# A minibinder on a putative GAF sensor protein

The binder covers a largely hydrophobic surface of a putative GAF sensor protein from Armatimonadota, where a helix lies beside a sheet and the N-terminal loop. All structures and binding outcomes here come from computation, not experiment.

Target sequence: MPGYNWSGVYRLEGDTLVLDEYVGAETDHTRIPVGRGVCGTAVAENKNQVVTDVRELSNYLACSAVTRSEIVVLIRDGERVLGQIDVDGHEVGAFDATDESFLERVAAVLAAHWD

Starting binder: NNPVTDKQREEVYDIFAELLEEVEKEQGNKEIIKELLEKGKKIIKESEDTLELLEKMLDLLDELASKMKVSLKQLVRVILEIMYVAQ

Structure prediction before any mutation:
Amino acid sequence: MPGYNWSGVYRLEGDTLVLDEYVGAETDHTRIPVGRGVCGTAVAENKNQVVTDVRELSNYLACSAVTRSEIVVLIRDGERVLGQIDVDGHEVGAFDATDESFLERVAAVLAAHWD
Amino acid sequence: NNPVTDKQREEVYDIFAELLEEVEKEQGNKEIIKELLEKGKKIIKESEDTLELLEKMLDLLDELASKMKVSLKQLVRVILEIMYVAQ
């Protein structure tokens, strides 16, 4: 997928998102509190996040100096949030509703096999 | 719809089983993973749309994971690599 420059899955463990597997550059954000950054906001608001330009956010947790856009899709079992898929792009506006729809299908597959 | 045929399904299942074995290794060989993903794409390539191809590959992985004892780590790793390589 064009613009999927970093992708990873976090597990929600208590009030903390814990990085599971990822593809892309190493990151220091292996544990993210609920409410912090785009990822923490997704859990706190119980809502996916589609961020066209991360530099317009006041609550941005800088994962990389080259990241310009981000999409976060929650992984759910019913109303319970299990974790999330986090994808970063190096270009502004890399993600739209088509990406959100695809990542929700990925999330459903992961939820079905969640251990 | 034009689903993957039974023969194509069997061929891709073998490829994905090999992928799961490769990603189970510490930092599996990315070139081998890429080659296996390209083989799978050739077998089920009935679309020039990358998204449609990814969705077909996702459906096959979901079915394979239902039939095998696959750890979440393995499944996540394969899916993320597919998304990364598909660009």

Binder helix 3 follows target F102, R105, V109 and H113, while helix 4 reaches across to the strands carrying V9, E21 and V23. Below, mutated residues always belong to the binder and their contact partners to the target. Each variant is built from the best design so far and compared with it.

## Along the target helix and sheet

D62E+S66N changes an aspartate that touches V109 and hydrogen-bonds to H113, and a serine that grazes H113. The result is a predicted gain, and both mutations are kept. E62 retains V109 but loses the hydrogen bond, N66 stays peripheral, and binder A65 eases away from H113. These contacts do not explain the gain.

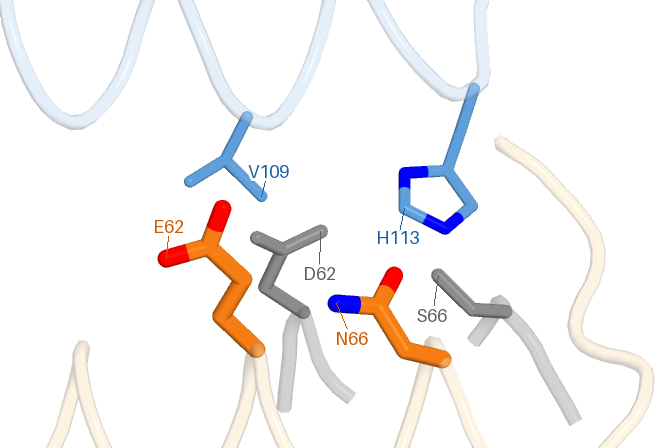
D62E+S66N near target V109 and H113, with old side chains gray, new ones orange and target residues blue. In every panel, a dashed line is a polar contact in that particular model; the description keeps to bonds found in a majority of the models.

L72F+L80K replaces two leucines, the first against L110, W114 and D115, the second over S7, G8 and E21 to V23. This variant is predicted to bind worse. F72 adds contacts, including a backbone hydrogen bond to D115, while K80 forms a salt bridge with E21 but leaves S7, G8 and Y22. Uncovering the sheet may outweigh the additions.

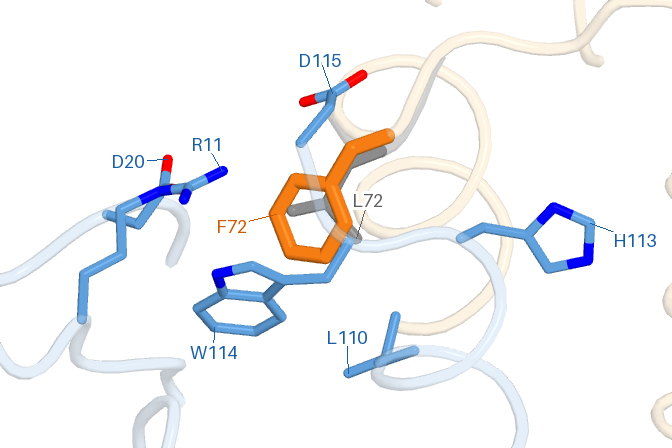
L72F among target R11, L110, H113, W114 and D115.

A65V+A86S alters alanines that only brush H113 and M1, respectively. Predicted binding is about the same, so neither is kept. V65 rests against H113, S86 finds no lasting partner, and binder L72 loses L110, small shifts that may cancel.

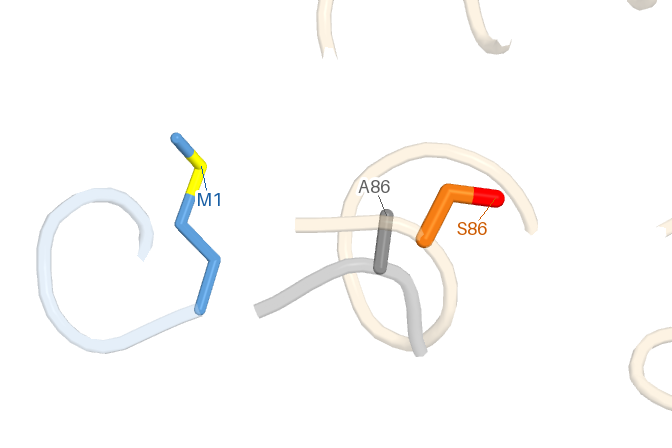
A86S beside target M1.

In L58Y+L75P, the first leucine lies along F102, R105, V106 and V109, and the second meets L110 and H113. A large predicted loss follows. Y58 keeps its neighbors and hydrogen-bonds to the R105 backbone, but P75 loses hold of the target. Proline lacks the amide hydrogen a helix needs, making it the likelier culprit.

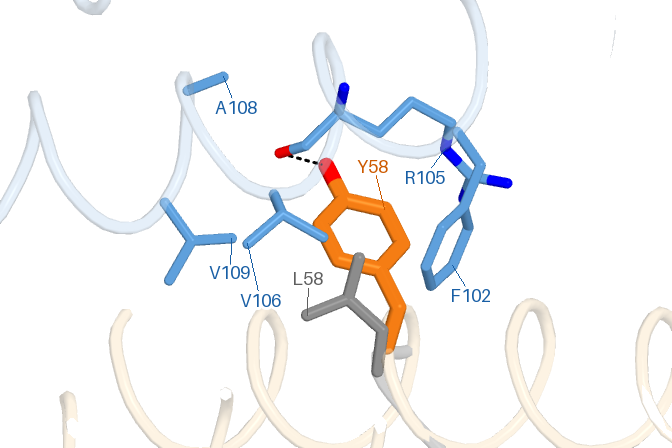
L58Y with target F102, R105, V106 and V109.

L51R+L75V changes the leucine against T98 and F102, along with the one against L110 and H113. The pair gives a predicted loss. R51 leaves F102 and forms a salt bridge with D99, while V75 keeps both partners. Lost hydrophobic contact with F102 or valine's weaker helix preference could be responsible.

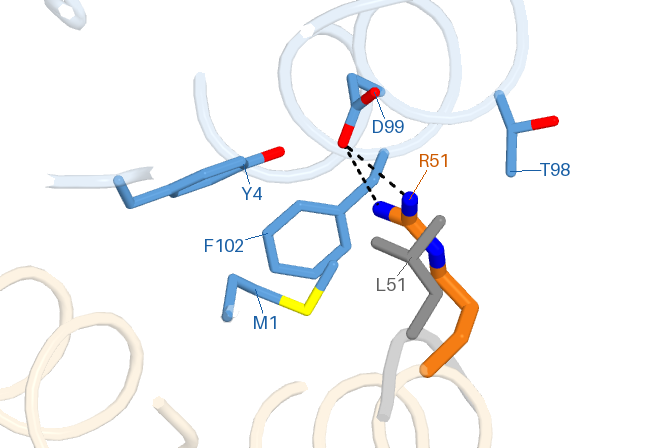
L51R near target M1, T98, D99 and F102.

V76T+L80F alters a valine touching V9, E21 and L110, and the leucine covering the sheet. The prediction hardly moves, and the best design so far stands. T76 loses L110, while F80 holds S7, G8 and V23 and trades E21 and Y22 for V9 and I85. The sheet seems able to accommodate an aromatic ring, though the mutations could offset each other.

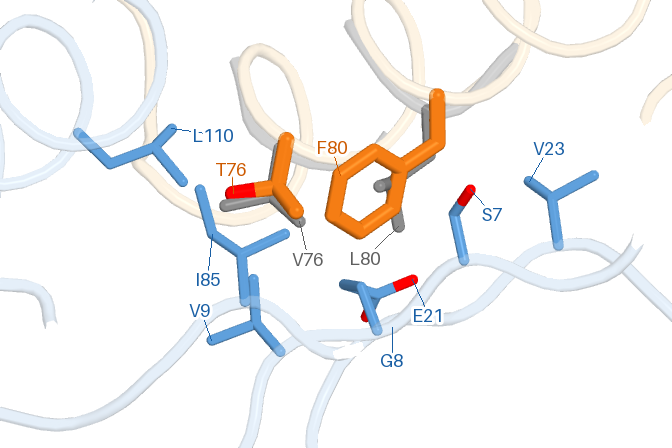
V76T+L80F over target S7, G8, V9, E21, V23, I85 and L110.

## Around target V109 and H113

E62D+L72I shortens the glutamate on V109 and reshapes the leucine against L110, W114 and D115. Binding is predicted to worsen. D62 recovers its hydrogen bond to H113 and I72 keeps the same partners, so the contacts offer no clear reason.

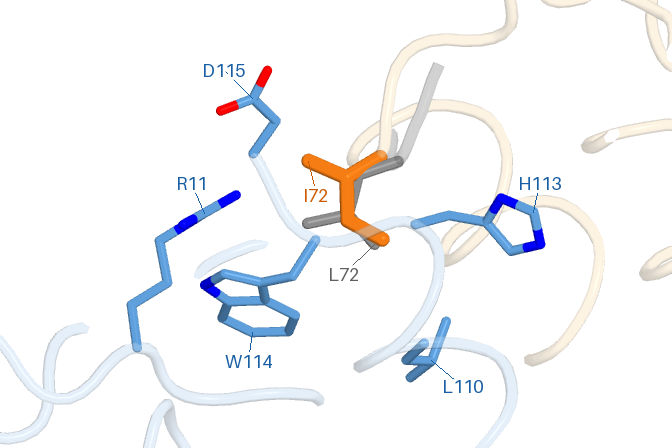
L72I beside target L110, W114 and D115.

E62L+L75M exchanges that glutamate on V109 and the leucine touching L110 and H113. This variant is predicted to bind far worse. L62 still meets V109, but M75 retains only H113. Methionine may fit less snugly than leucine, and removing the charge at 62 may also cost something.

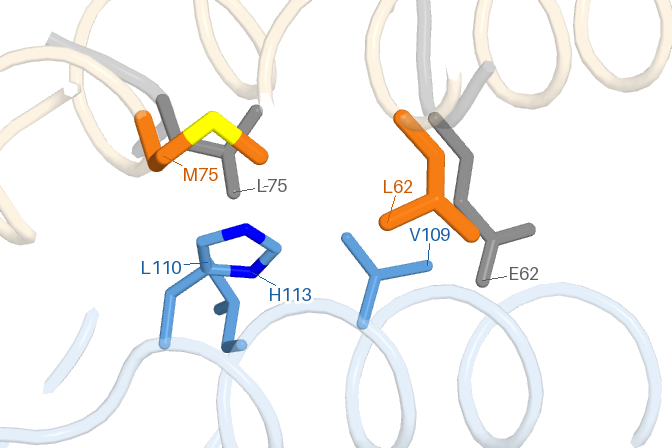
E62L+L75M with target V109, L110 and H113.

L54R+L58Y+E62L runs along helix 3, where L54 touches M1 and F102, L58 spans F102 to V109, and E62 meets V109. Together they bring a predicted loss. R54 gives up M1, Y58 gives up R105 and V109, and L62 shifts to H113, suggesting that the helix seats less well.

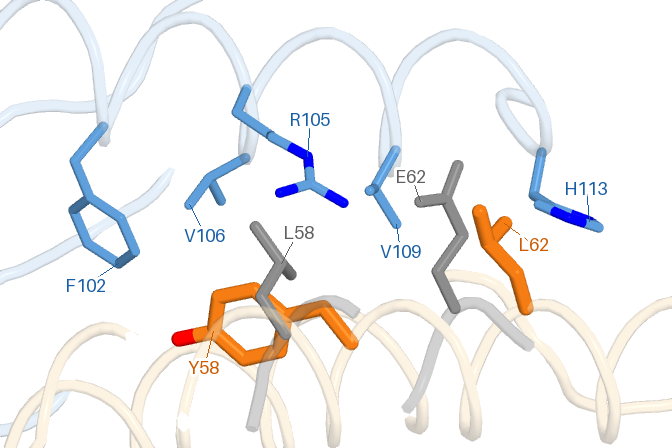
L58Y+E62L along target F102, R105, V106, V109 and H113.

## The sheet and the N-terminal loop

L75T+Y84Q replaces the leucine against L110 and H113 and a tyrosine resting on V23. The predicted loss is large. Q84 keeps V23, whereas T75 merely grazes V109. A short polar side chain probably cannot fill the leucine's place, although losing the tyrosine ring may contribute.

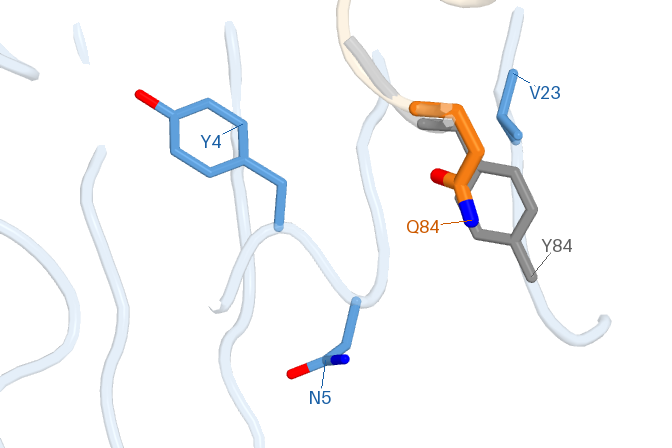
Y84Q near target Y4, N5 and V23.

L58V+K73Y+E81V changes the leucine spanning F102 to V109, a lysine against E21 and a glutamate against V23. The combination is predicted to bind worse. V58 no longer reaches R105 or V109, Y73 stays on E21, and V81 scarcely meets V23. Reduced coverage is a plausible cause, as is removing a positive charge beside acidic E21.

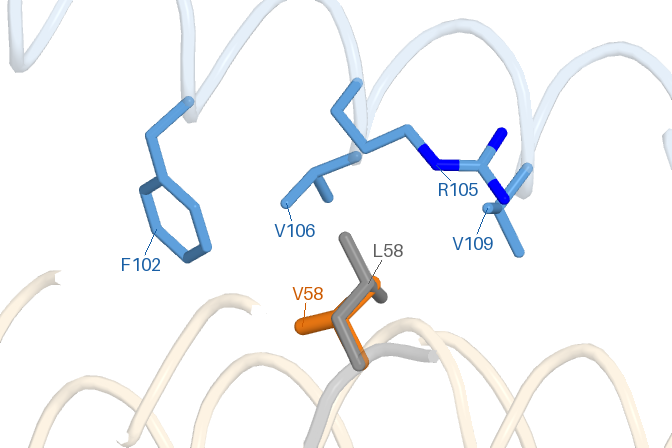
L58V facing target F102, R105, V106 and V109.

A86L+Q87V alters the binder's tail, where the alanine brushes M1 and the glutamine rests against it. This yields a predicted gain and becomes the best design so far. L86 has no stable partner, but V87 moves onto G3 and Y4, and binder Y84 picks up N5. The tail may sit better along the target's loop.

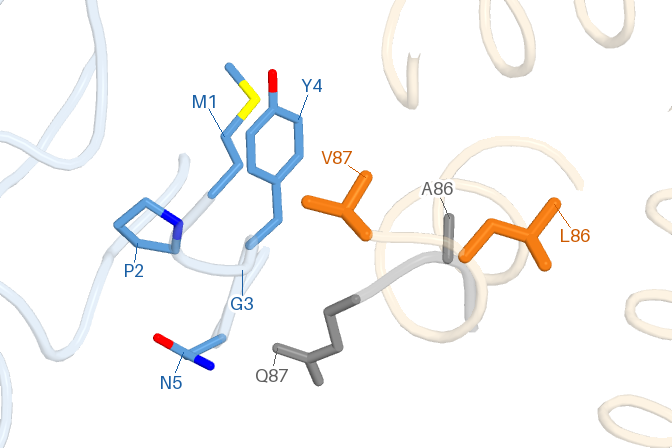
A86L+Q87V beside target M1, G3, Y4 and N5.

L51G+R77P replaces a leucine now touching M1, T98 and F102, and an arginine salt-bridged to E21. Predicted binding falls sharply. G51 makes no lasting contact, and P77 stays beside E21 without the salt bridge. Both new residues also tend to destabilize helices, so either could do the damage.

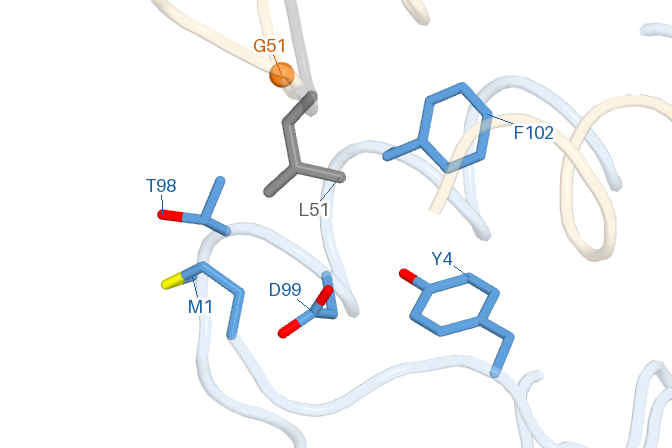
L51G near target M1, T98 and F102.

N1S+V87N changes both binder termini: an asparagine with no lasting target contact, and the valine on G3 and Y4. The variant is predicted to bind better, and both mutations carry forward. S1 remains unengaged and N87 touches Y4, which leaves the gain unexplained.

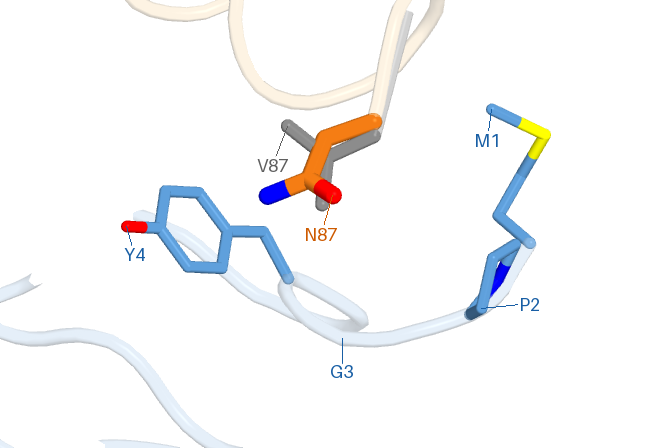
V87N with target M1, P2, G3 and Y4.

## The target's C-terminal end

T50P+E62D+L72T changes a threonine now without a steady partner, the glutamate on V109, and the leucine against L110, W114 and D115. A predicted gain makes this the best design so far. T72 keeps W114 and hydrogen-bonds to D115 and the H113 backbone, D62 regains its bond to H113, and P50 stays unengaged. The polar network may help, but no mutation is isolated, and E62D earlier accompanied a loss.

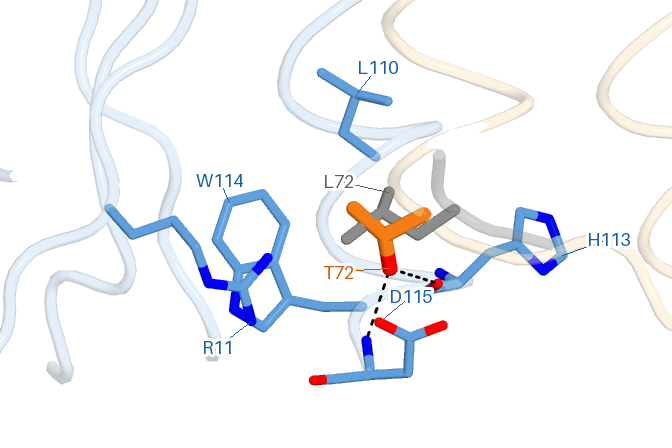
L72T among target L110, H113, W114 and D115.

T72I+E81K replaces the threonine bonded to H113 and D115, and a glutamate now only skimming V23. Predicted binding is essentially unchanged, and neither is kept. I72 touches L110, W114 and D115 and retains the backbone hydrogen bond to D115. The threonine hydroxyl therefore looks dispensable, unless K81 compensates for it.

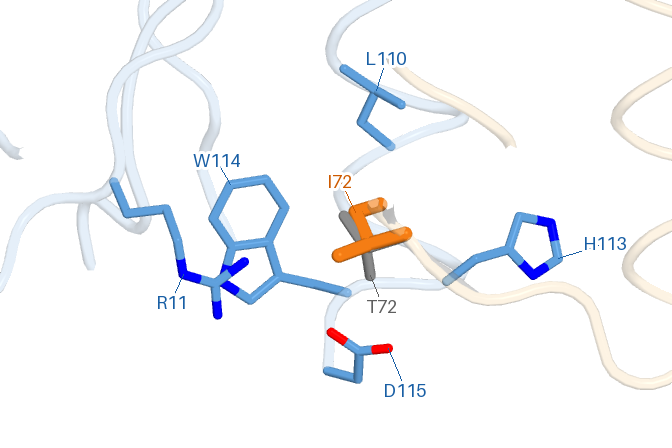
T72I beside target L110, H113, W114 and D115.

## The whole interface

The overall best design carries N1S+T50P+S66N+L72T+A86L+Q87N, with position 62 back at aspartate. It is predicted to bind far better than the starting binder, and its interface is modeled with confidence.

Final binder: SNPVTDKQREEVYDIFAELLEEVEKEQGNKEIIKELLEKGKKIIKESEDPLELLEKMLDLLDELANKMKVSTKQLVRVILEIMYVLN

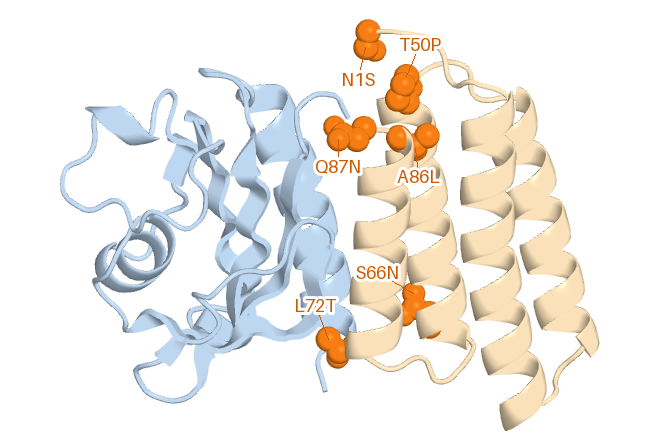
The final complex, with the target pale blue, the binder pale orange and side chains that differ from the start as orange spheres.

The predictions favor leucines at binder positions 51, 58 and 75, lining the target helix from F102 to H113. Every variant replacing one fares worse, although always alongside other mutations. Over the sheet, position 80 appears to suit a large hydrophobic residue such as leucine or phenylalanine. Binder L54, V76, I79 and M83 complete this core, the last two untested.

At the rim, the favored design pairs binder E55 and D59 with target R105, binder K73 with target D20 and E21, and binder D62 with target H113. Position 72 accepts threonine or, in the final setting, isoleucine. Binder L86 and N87 hydrogen-bond to the backbone of the target's N-terminal loop.

The predictions argue against proline or glycine in place of interface residues within the helices, and against shrinking or charging the core leucines, even when doing so offers a new salt bridge.